# Side-chain swaps in a nanobody against a bacterial peroxiredoxin

The target is a bacterial peroxiredoxin: MKLLILVNSDQHLEHVLGIARAAANKKHEVMIFTMDEGVRLLASASFIELAGLANLSMSICKHSAERLEIGLEDLPEEITVGSQLQNALMAHEADRMVVF

The starting binder is a nanobody, numbered sequentially along its chain: QVQLVESGGGLVQAGGSLRLSCAASGFIISLYTVGWYRQAPGKQRELVAAITSDDVPMYADFVEGRFTISRGNAKNTVYLQMNSLSVEDTAVYYCATINVSRLPPRNDYWGQGTQVTVSS

Modelled complex:
Amino acid sequence: MKLLILVNSDQHLEHVLGIARAAANKKHEVMIFTMDEGVRLLASASFIELAGLANLSMSICKHSAERLEIGLEDLPEEITVGSQLQNALMAHEADRMVVF
Amino acid sequence: QVQLVESGGGLVQAGGSLRLSCAASGFIISLYTVGWYRQAPGKQRELVAAITSDDVPMYADFVEGRFTISRGNAKNTVYLQMNSLSVEDTAVYYCATINVSRLPPRNDYWGQGTQVTVSS
Repeated sequence: MKLLILVNSDQHLEHVLGIARAAANKKHEVMIFTMDEGVRLLASASFIELAGLANLSMSICKHSAERLEIGLEDLPEEITVGSQLQNALMAHEADRMVVF
Repeated sequence: QVQLVESGGGLVQAGGSLRLSCAASGFIISLYTVGWYRQAPGKQRELVAAITSDDVPMYADFVEGRFTISRGNAKNTVYLQMNSLSVEDTAVYYCATINVSRLPPRNDYWGQGTQVTVSS
């Protein structure tokens, strides 16, 4: 199963962590796209550590980071920078999508 | 032999229109998600528009309703109609297949590109 977790708020970190870990443990393909205020979660070590899980990919919206003046220079190489058009394509192809 | 060939580029005045074509040989393009990318000198290649294998078109925000992506399945071709062109649209335009199974999306096949130049 392909699960897309769209994170557009910084208010739900513990739910994001719980769902992402549970889905990865069940060997689902997990994709996290982080946008809007959700980009602030880059300050959380536990959020960043999700990118190291097997079967999990993480991407950050460049436009959102620029708008919030959040630098991406220290981003781990496992985390990619993407666009909202790329997110729309991923949402079209996902089996399930959840939004936080 | 698998090939994508772009055509339809050229010189056009601002406010004008061009229609780009992406013709496929060696495979059935309608089975793939296809995107149009562009690259201006000194800039990174960026996705402009995409059409899914089930014919859902999607566009970058900067397109602002000016472009339309479509398929010509009888001709194994994907098109990009570009209207209301401005000098900021000047770039080499490429078509490519897009694999979105994981992040980042992958491109299995690329065309050679076609130059679009918009004069003021």

All structures and binding outcomes described here are computed predictions, not measurements.

## 1. Leu103→Asn

Leu103→Asn, in the binder's CDR3 loop, appears to improve predicted binding. Leucine lies against target Ser57, Met58, Ser59 and Met90, whereas asparagine keeps only Ser57. Binder Pro104 and Pro105 also stop packing against target Thr80 and Gln86. These losses do not explain the gain, although a small, neutral polar side chain may suit the site better. This mutant becomes the parent.

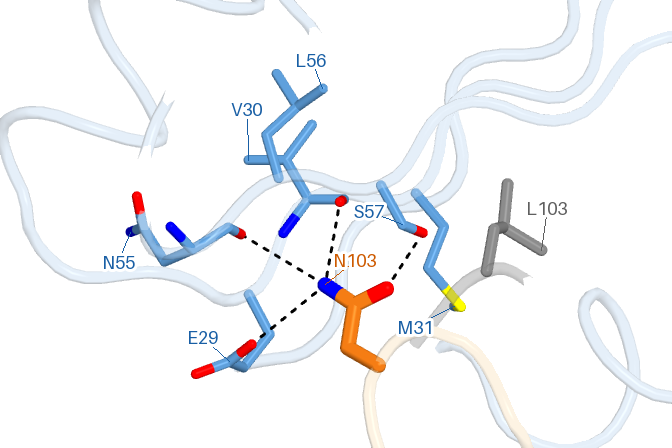
Leu103→Asn near target Glu29, Met31 and Ser57, with the old binder overlaid on the new pose, the old side chain gray, the new one orange and target residues blue. Each close-up shows one of several predicted models, with close polar atoms joined by dashes; some don't hold up in repeat predictions, and the text doesn't count them.

## 2. Ile98→Thr

The Ile98→Thr form of the binder is predicted to grip the target less tightly than the parent. In CDR3, isoleucine only grazes target Leu89, and the smaller, more polar threonine makes no lasting contact. Binder Val100 also loses its packing against target Glu93, suggesting that Ile98 helps position the loop. The swap is dropped.

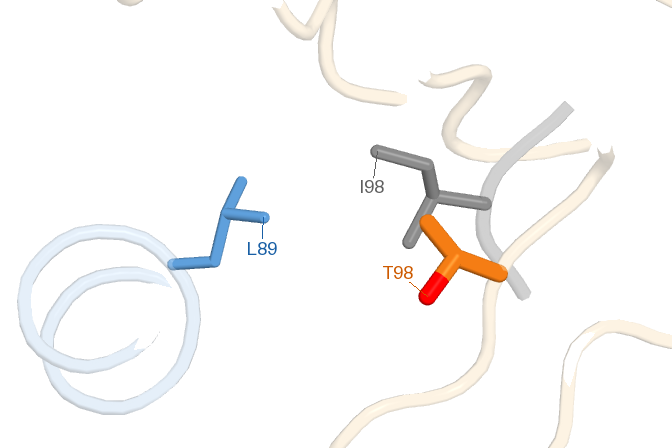
Ile98→Thr beside target Leu89.

## 3. Val100→Ile + Ser101→Thr + Asn103→Asp

With Val100→Ile + Ser101→Thr + Asn103→Asp, affinity is expected to fall sharply. In the parent, these CDR3 residues respectively rest against target Glu93, brush Lys2 and lie on Ser57. The mutant cannot be placed reliably on the target, so its contacts are unknown. The added negative charge is the largest chemical change, but this mutant alone cannot single out a cause. The parent is retained.

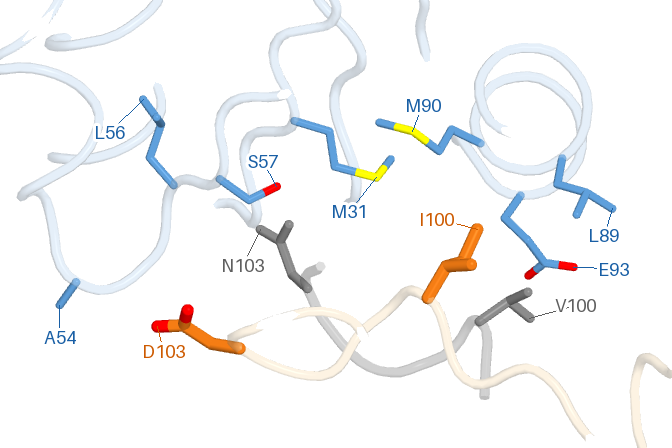
Val100→Ile and Asn103→Asp, overlaid on the parent's pose, near target Met31, Ser57, Leu89 and Glu93.

## 4. Val56→Thr

Once Val56→Thr is made in CDR2, the modelled interaction stays about as strong as in the parent. Both side chains sit against target His92. Threonine has nearly the shape of valine, with a hydroxyl replacing a methyl group, so this contact seems to tolerate some polarity. Valine stays.

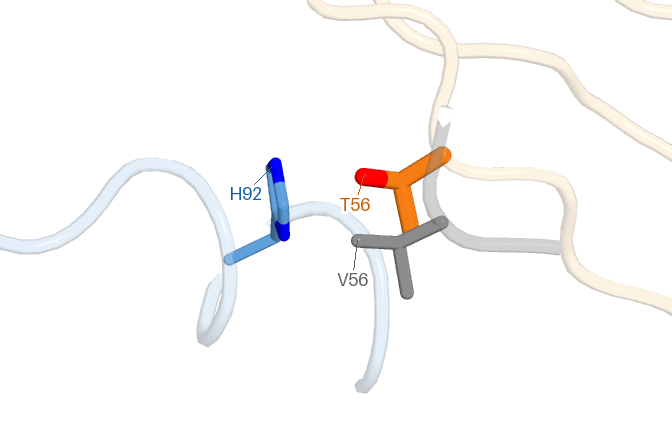
Val56→Thr beside target His92.

## 5. Val100→Lys

Compared with the parent, the Val100→Lys mutant is predicted to bind far more weakly. Valine in CDR3 packs against target Glu93, and lysine could in principle pair with that acid, yet no dependable binding arrangement emerges. Because this position also meets target Leu89 in the starting design, the site may be too hydrophobic for a charged group. The swap is not kept.

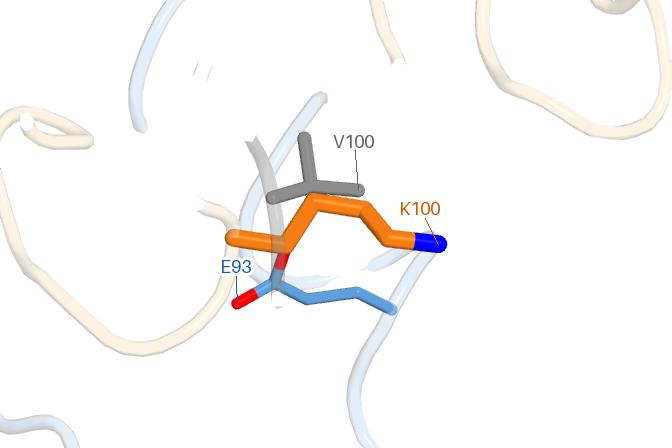
Val100→Lys with target Glu93.

## 6. Asp54→Asn

Asp54→Asn appears to impair predicted binding severely. The CDR2 aspartate forms a hydrogen bond with target His92, while the mutant has no well-defined position on the target. Asparagine is similar in size but neutral, which suggests that the carboxylate matters, either as a partner for the histidine or in shaping the loop. Aspartate is retained.

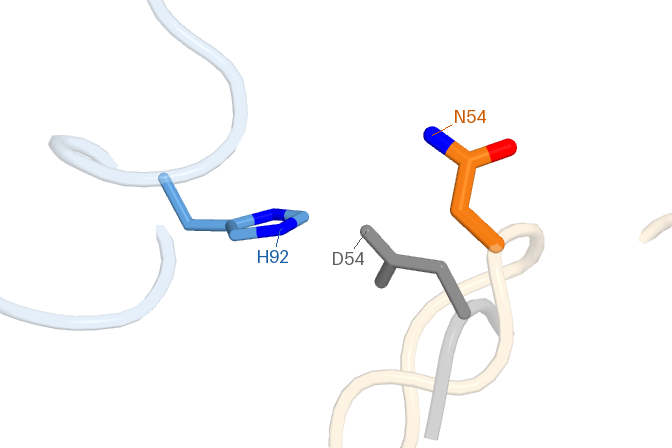
Asp54→Asn with target His92.

## 7. Asp54→Ser + Tyr59→Trp + Pro104→Ser

The binder carrying Asp54→Ser + Tyr59→Trp + Pro104→Ser is predicted to hold the target less tightly. In CDR2, Ser54 keeps a hydrogen bond to target His92, and Trp59 skims target Leu85 as tyrosine does. In CDR3, the faint contact at position 104 moves from target Thr80 to Ala54, and binder Ile98 gains packing against target Leu89. Losing the aspartate's charge may outweigh that gain, but the effects are not separated here. None of the swaps is kept.

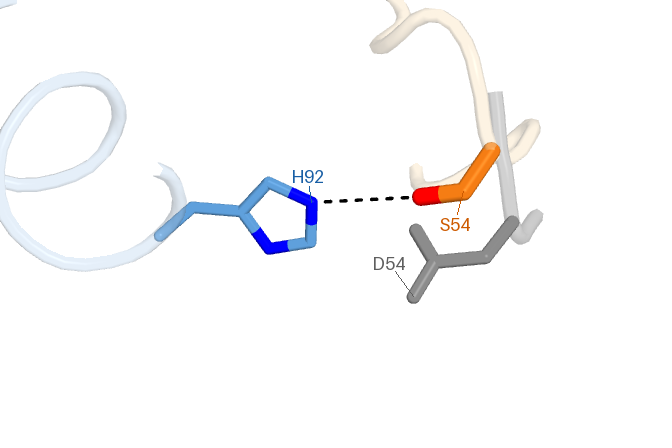
The Asp54→Ser swap of this mutant beside target His92.

## 8. Asn103→Asp

With Asn103→Asp alone, computed affinity drops steeply. Asparagine rests on target Ser57, whereas the aspartate mutant yields no trustworthy complex. Their shapes are alike, so negative charge is probably unwelcome at this CDR3 site. This swap could by itself account for the loss in mutant 3. The parent is unchanged.

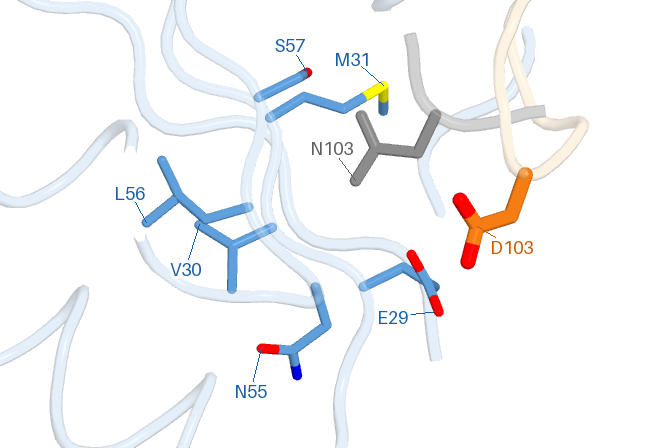
Asn103→Asp, overlaid on the parent's pose, near target Glu29, Asn55 and Ser57.

## 9. Ser101→Glu

After Ser101→Glu, the predicted interaction is roughly preserved. Like serine, glutamate at this CDR3 position only brushes target Lys2, and the opposite charges form no salt bridge. Binder Pro105 gains a contact with target Met90, without evident benefit. The swap is not carried forward.

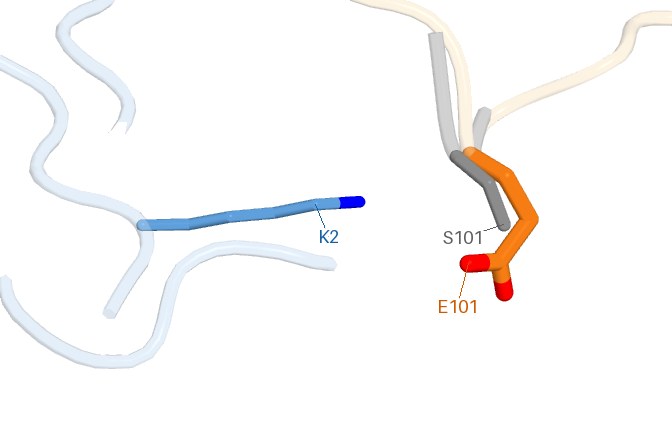
Ser101→Glu near target Lys2.

## 10. Val100→Pro + Ser101→Pro + Pro105→Ser

Against the parent, the Val100→Pro + Ser101→Pro + Pro105→Ser mutant is modelled as the weaker binder. In CDR3, Pro100 keeps the contact with target Glu93, Pro101 trades a light touch on target Lys2 for packing against Met31, and position 105 has no stable contact in either form. Binder Thr33 gains a hydrogen bond to target Glu93. The contacts do not explain the decline, though adjacent prolines may constrain the loop unfavorably. The parent stands.

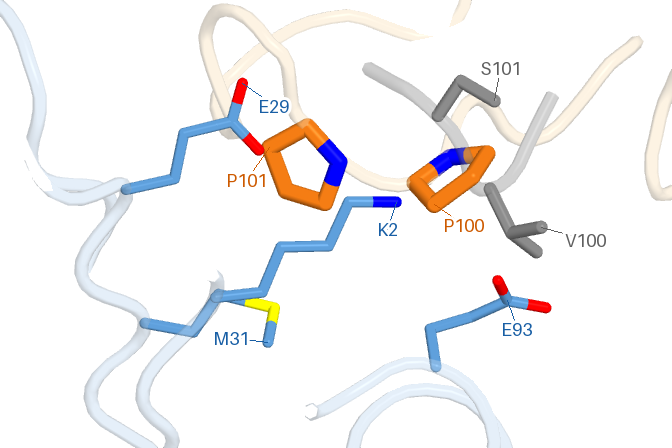
Val100→Pro and Ser101→Pro among target Lys2, Glu29, Met31 and Glu93.

## 11. Val100→Phe

Val100→Phe appears to have little effect on predicted binding. Where valine packs only against target Glu93, the aromatic ring also reaches Met31, Leu89 and Met90. This CDR3 site thus seems to have room for a large hydrophobic group, which points to charge more than size as the problem with lysine. The wider contact brings no clear gain, and valine stays.

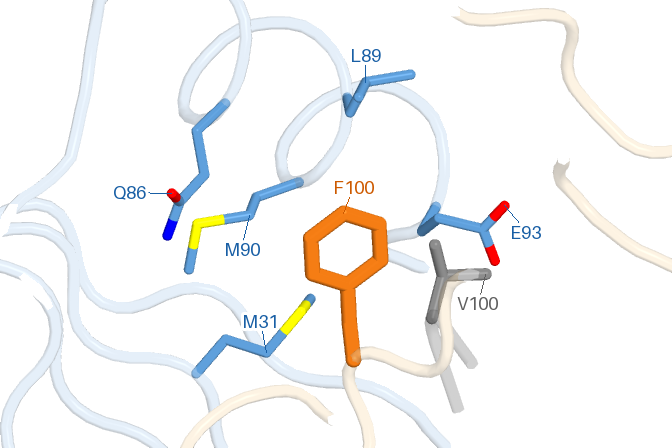
Val100→Phe among target Met31, Leu89, Met90 and Glu93, with the old binder overlaid on the new pose.

## 12. Tyr59→Gln

The Tyr59→Gln form is predicted to grip the target about as tightly as the parent. Either residue makes only glancing contact with target Leu85, although binder Met58 now settles against that leucine. Position 59 of CDR2 seems peripheral, with little need for an aromatic ring. Tyrosine is retained.

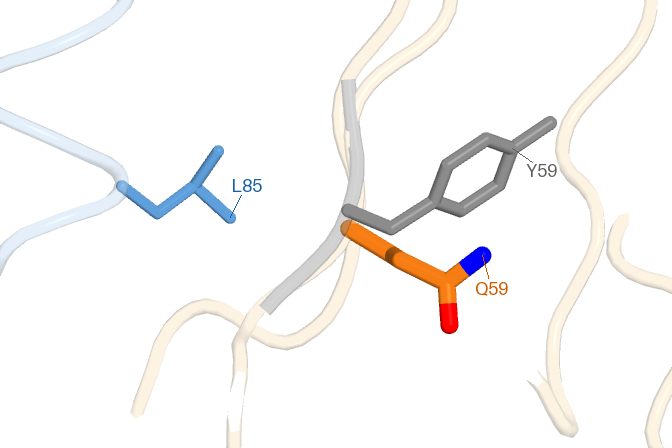
Tyr59→Gln near target Leu85.

## 13. Thr52→Tyr + Val100→Gln + Pro104→Gln

With Thr52→Tyr + Val100→Gln + Pro104→Gln, affinity is expected to decrease greatly. The parent's Thr52, in CDR2, lies against target His92, while in CDR3 Val100 meets target Glu93 and Pro104 grazes target Thr80. No credible complex is obtained for the mutant. Crowding at the histidine, polarity at position 100 and a looser loop are all possible causes. All three swaps are dropped.

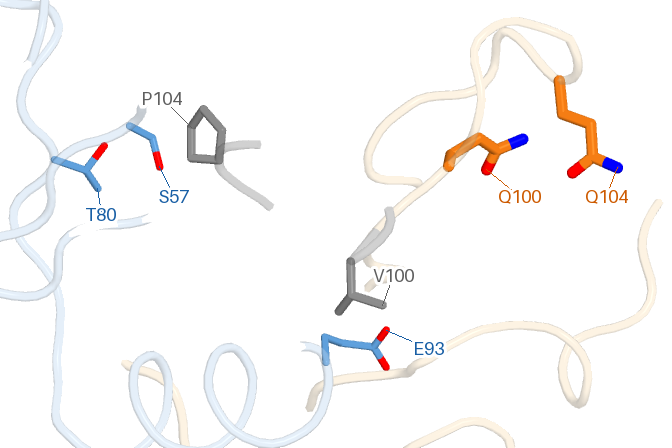
Val100→Gln and Pro104→Gln, overlaid on the parent's pose, with target Ser57, Thr80 and Glu93.

## 14. Asn103→Val

Once Asn103→Val is made, the modelled interaction is weakened. Valine still packs against target Ser57, but its side chain cannot form hydrogen bonds. Since leucine, valine and aspartate all fare worse than asparagine, this CDR3 position probably favors a neutral group that can donate such bonds. Asparagine remains.

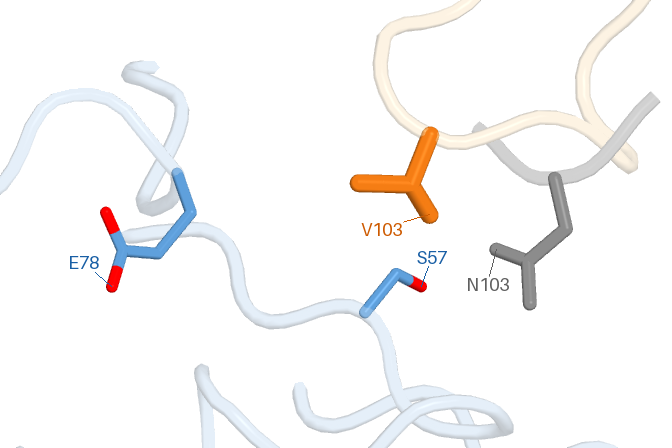
Asn103→Val near target Ser57 and Glu78, with the old binder overlaid on the new pose.

## 15. Asp54→Ser

Relative to the parent, the Asp54→Ser mutant is predicted to bind much more weakly. Aspartate hydrogen-bonds to target His92, and with serine the binder's placement becomes uncertain. As with asparagine, removing the charge from this CDR2 site seems costly. The same swap does less harm in mutant 7, so the accompanying swaps there may partly compensate. Aspartate stays.

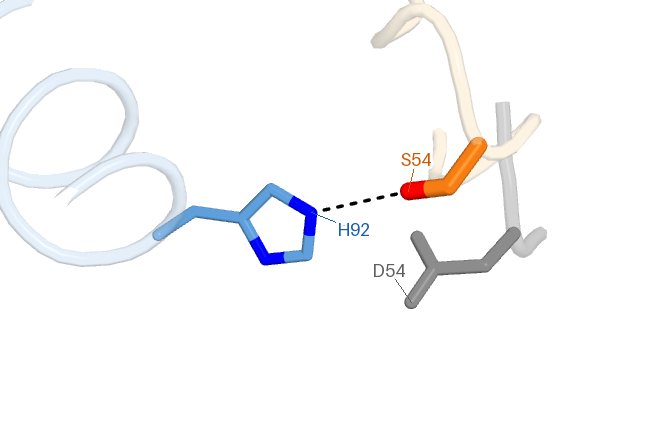
Asp54→Ser with target His92.

## 16. Met58→Trp

Met58→Trp appears to impair computed binding greatly. The binder's CDR2 methionine lies across Ala88, Leu89 and His92 on a target helix, whereas the mutant finds no convincing fit. A flexible side chain can follow the helix surface, and a rigid indole ring is plausibly too bulky to do so. The swap is discarded.

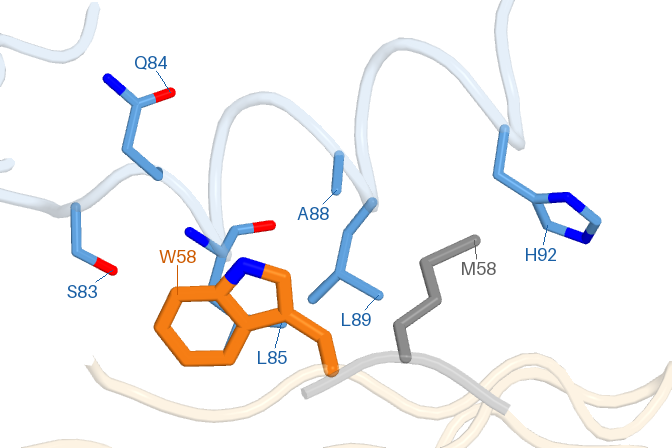
Met58→Trp with target Leu85, Ala88, Leu89 and His92.

## 17. Val56→Leu + Met58→Asn + Val100→Gln

The binder with Val56→Leu + Met58→Asn + Val100→Gln is predicted to hold the target far less tightly. In the parent, these CDR2 and CDR3 residues together cover target Ala88, Leu89, His92 and Glu93. The mutant's position is too uncertain to assign contacts. Replacing hydrophobic side chains with amides may spoil the packing. Val100→Gln also occurs in mutant 13, but neither mutant isolates it. The parent is kept.

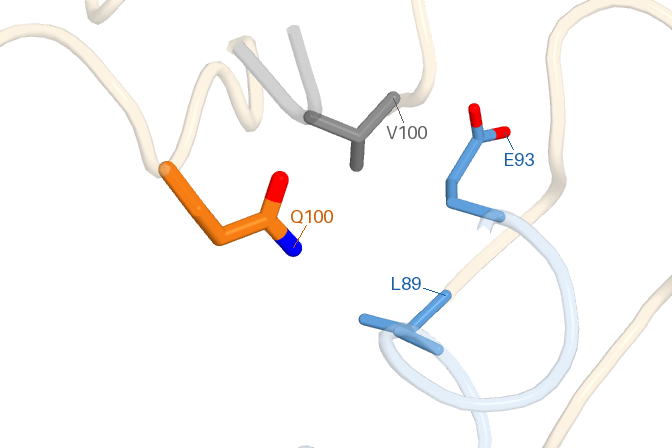
Val100→Gln, overlaid on the parent's pose, with target Leu89 and Glu93.

## 18. Ser53→Arg + Val56→Ile + Asp108→Asn

With Ser53→Arg + Val56→Ile + Asp108→Asn, affinity is expected to increase. In CDR2, Ser53 has no lasting contact, but arginine reaches target Glu93 to form a salt bridge, despite the nearby positive charge of target Lys2. Ile56 touches target His92 more lightly than valine does, and CDR3 position 108 has no stable contact before or after.

Elsewhere, binder Ile98 and Val100 gain packing against target Leu89 and Met31, respectively, and binder Arg102 recovers the starting design's salt bridge to target Glu29. The new charge pair at Arg53 is a plausible contributor, but no swap is tested alone. This mutant becomes the parent.

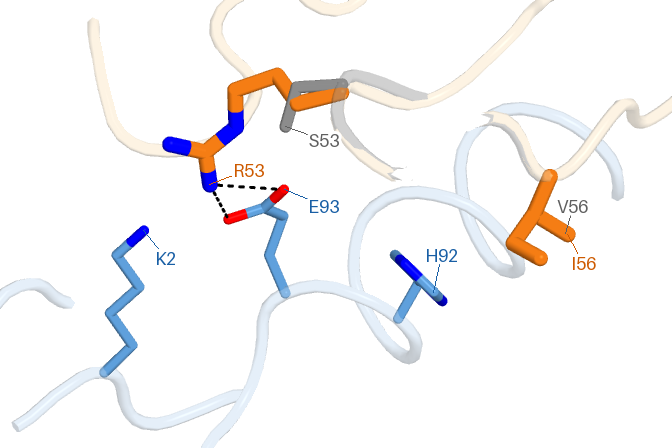
Ser53→Arg and Val56→Ile near target Lys2, His92 and Glu93, with the old binder overlaid on the new pose.

## 19. Ser101→Leu

Once Ser101→Leu is made, the predicted interaction is strengthened. In the new parent, this CDR3 serine contacts and hydrogen-bonds to target Glu29. Leucine gives up that bond but packs against target Lys2, Glu29, Met31 and Glu93, probably covering the methionine and the nonpolar stems of the charged residues. That seems to outweigh the loss of a hydrogen bond from binder Arg102 to target Asn55 and a salt bridge from binder Arg106 to target Glu77. The swap is kept.

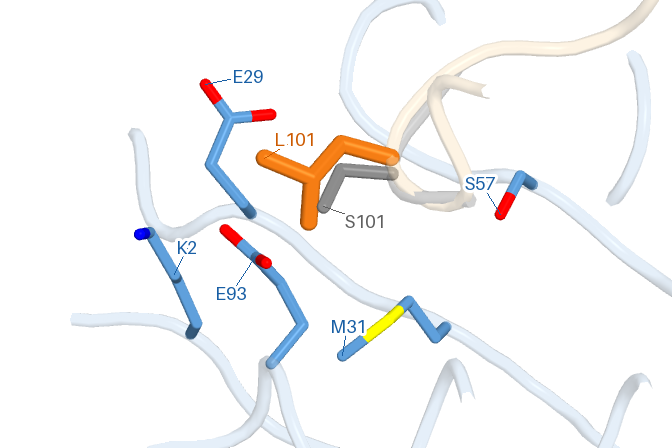
Ser101→Leu among target Lys2, Glu29, Met31, Ser57 and Glu93.

## The resulting design

The best design overall is mutant 19: QVQLVESGGGLVQAGGSLRLSCAASGFIISLYTVGWYRQAPGKQRELVAAITRDDIPMYADFVEGRFTISRGNAKNTVYLQMNSLSVEDTAVYYCATINVLRNPPRNNYWGQGTQVTVSS

It carries Ser53→Arg + Val56→Ile + Ser101→Leu + Leu103→Asn + Asp108→Asn. It is predicted to bind far better than the starting nanobody, with moderate confidence in the modelled interface.

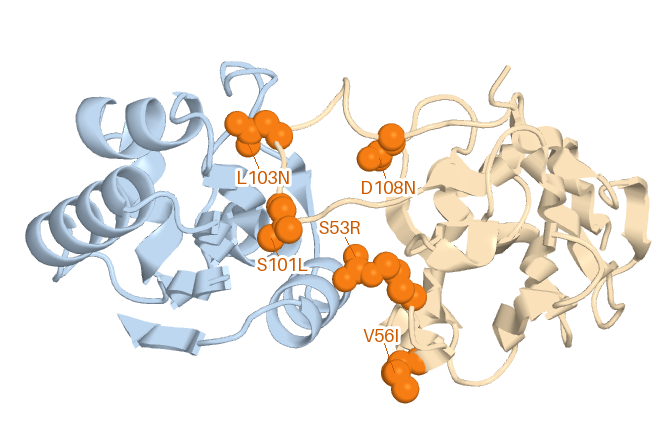
The final complex, with the target pale blue, the binder pale orange and side chains that differ from the start as orange spheres.

## What the target wants from a binder

The predictions favor close, mostly hydrophobic packing along the target's helical stretch from Leu85 to Glu93. Binder Leu47 covers target Leu85, binder Ala50 and Ile98 meet Leu89, and binder Met58 spans Ala88, Leu89 and His92. Around target His92, they favor a hydrogen-bonding aspartate at binder position 54, flanked by Thr52 and a branched residue at the more tolerant position 56.

In CDR3, they favor a hydrophobic residue at 100, where valine and phenylalanine do about equally well, and leucine at 101 beside target Met31. Position 103 does best with a neutral amide: the final Asn103 hydrogen-bonds to the backbone of target Ala51 and Met58 and rests against Ser57 and Glu78. Binder Arg53 and Arg102 pair with target Glu93 and Glu29, although their individual contributions are untested.

The predictions argue against neutralizing binder Asp54, or placing tryptophan at 58, threonine at 98, lysine at 100, or an acidic or aliphatic residue at 103. Additional contact does not reliably improve predicted binding, and matching each side chain's charge and shape to its site appears to matter more.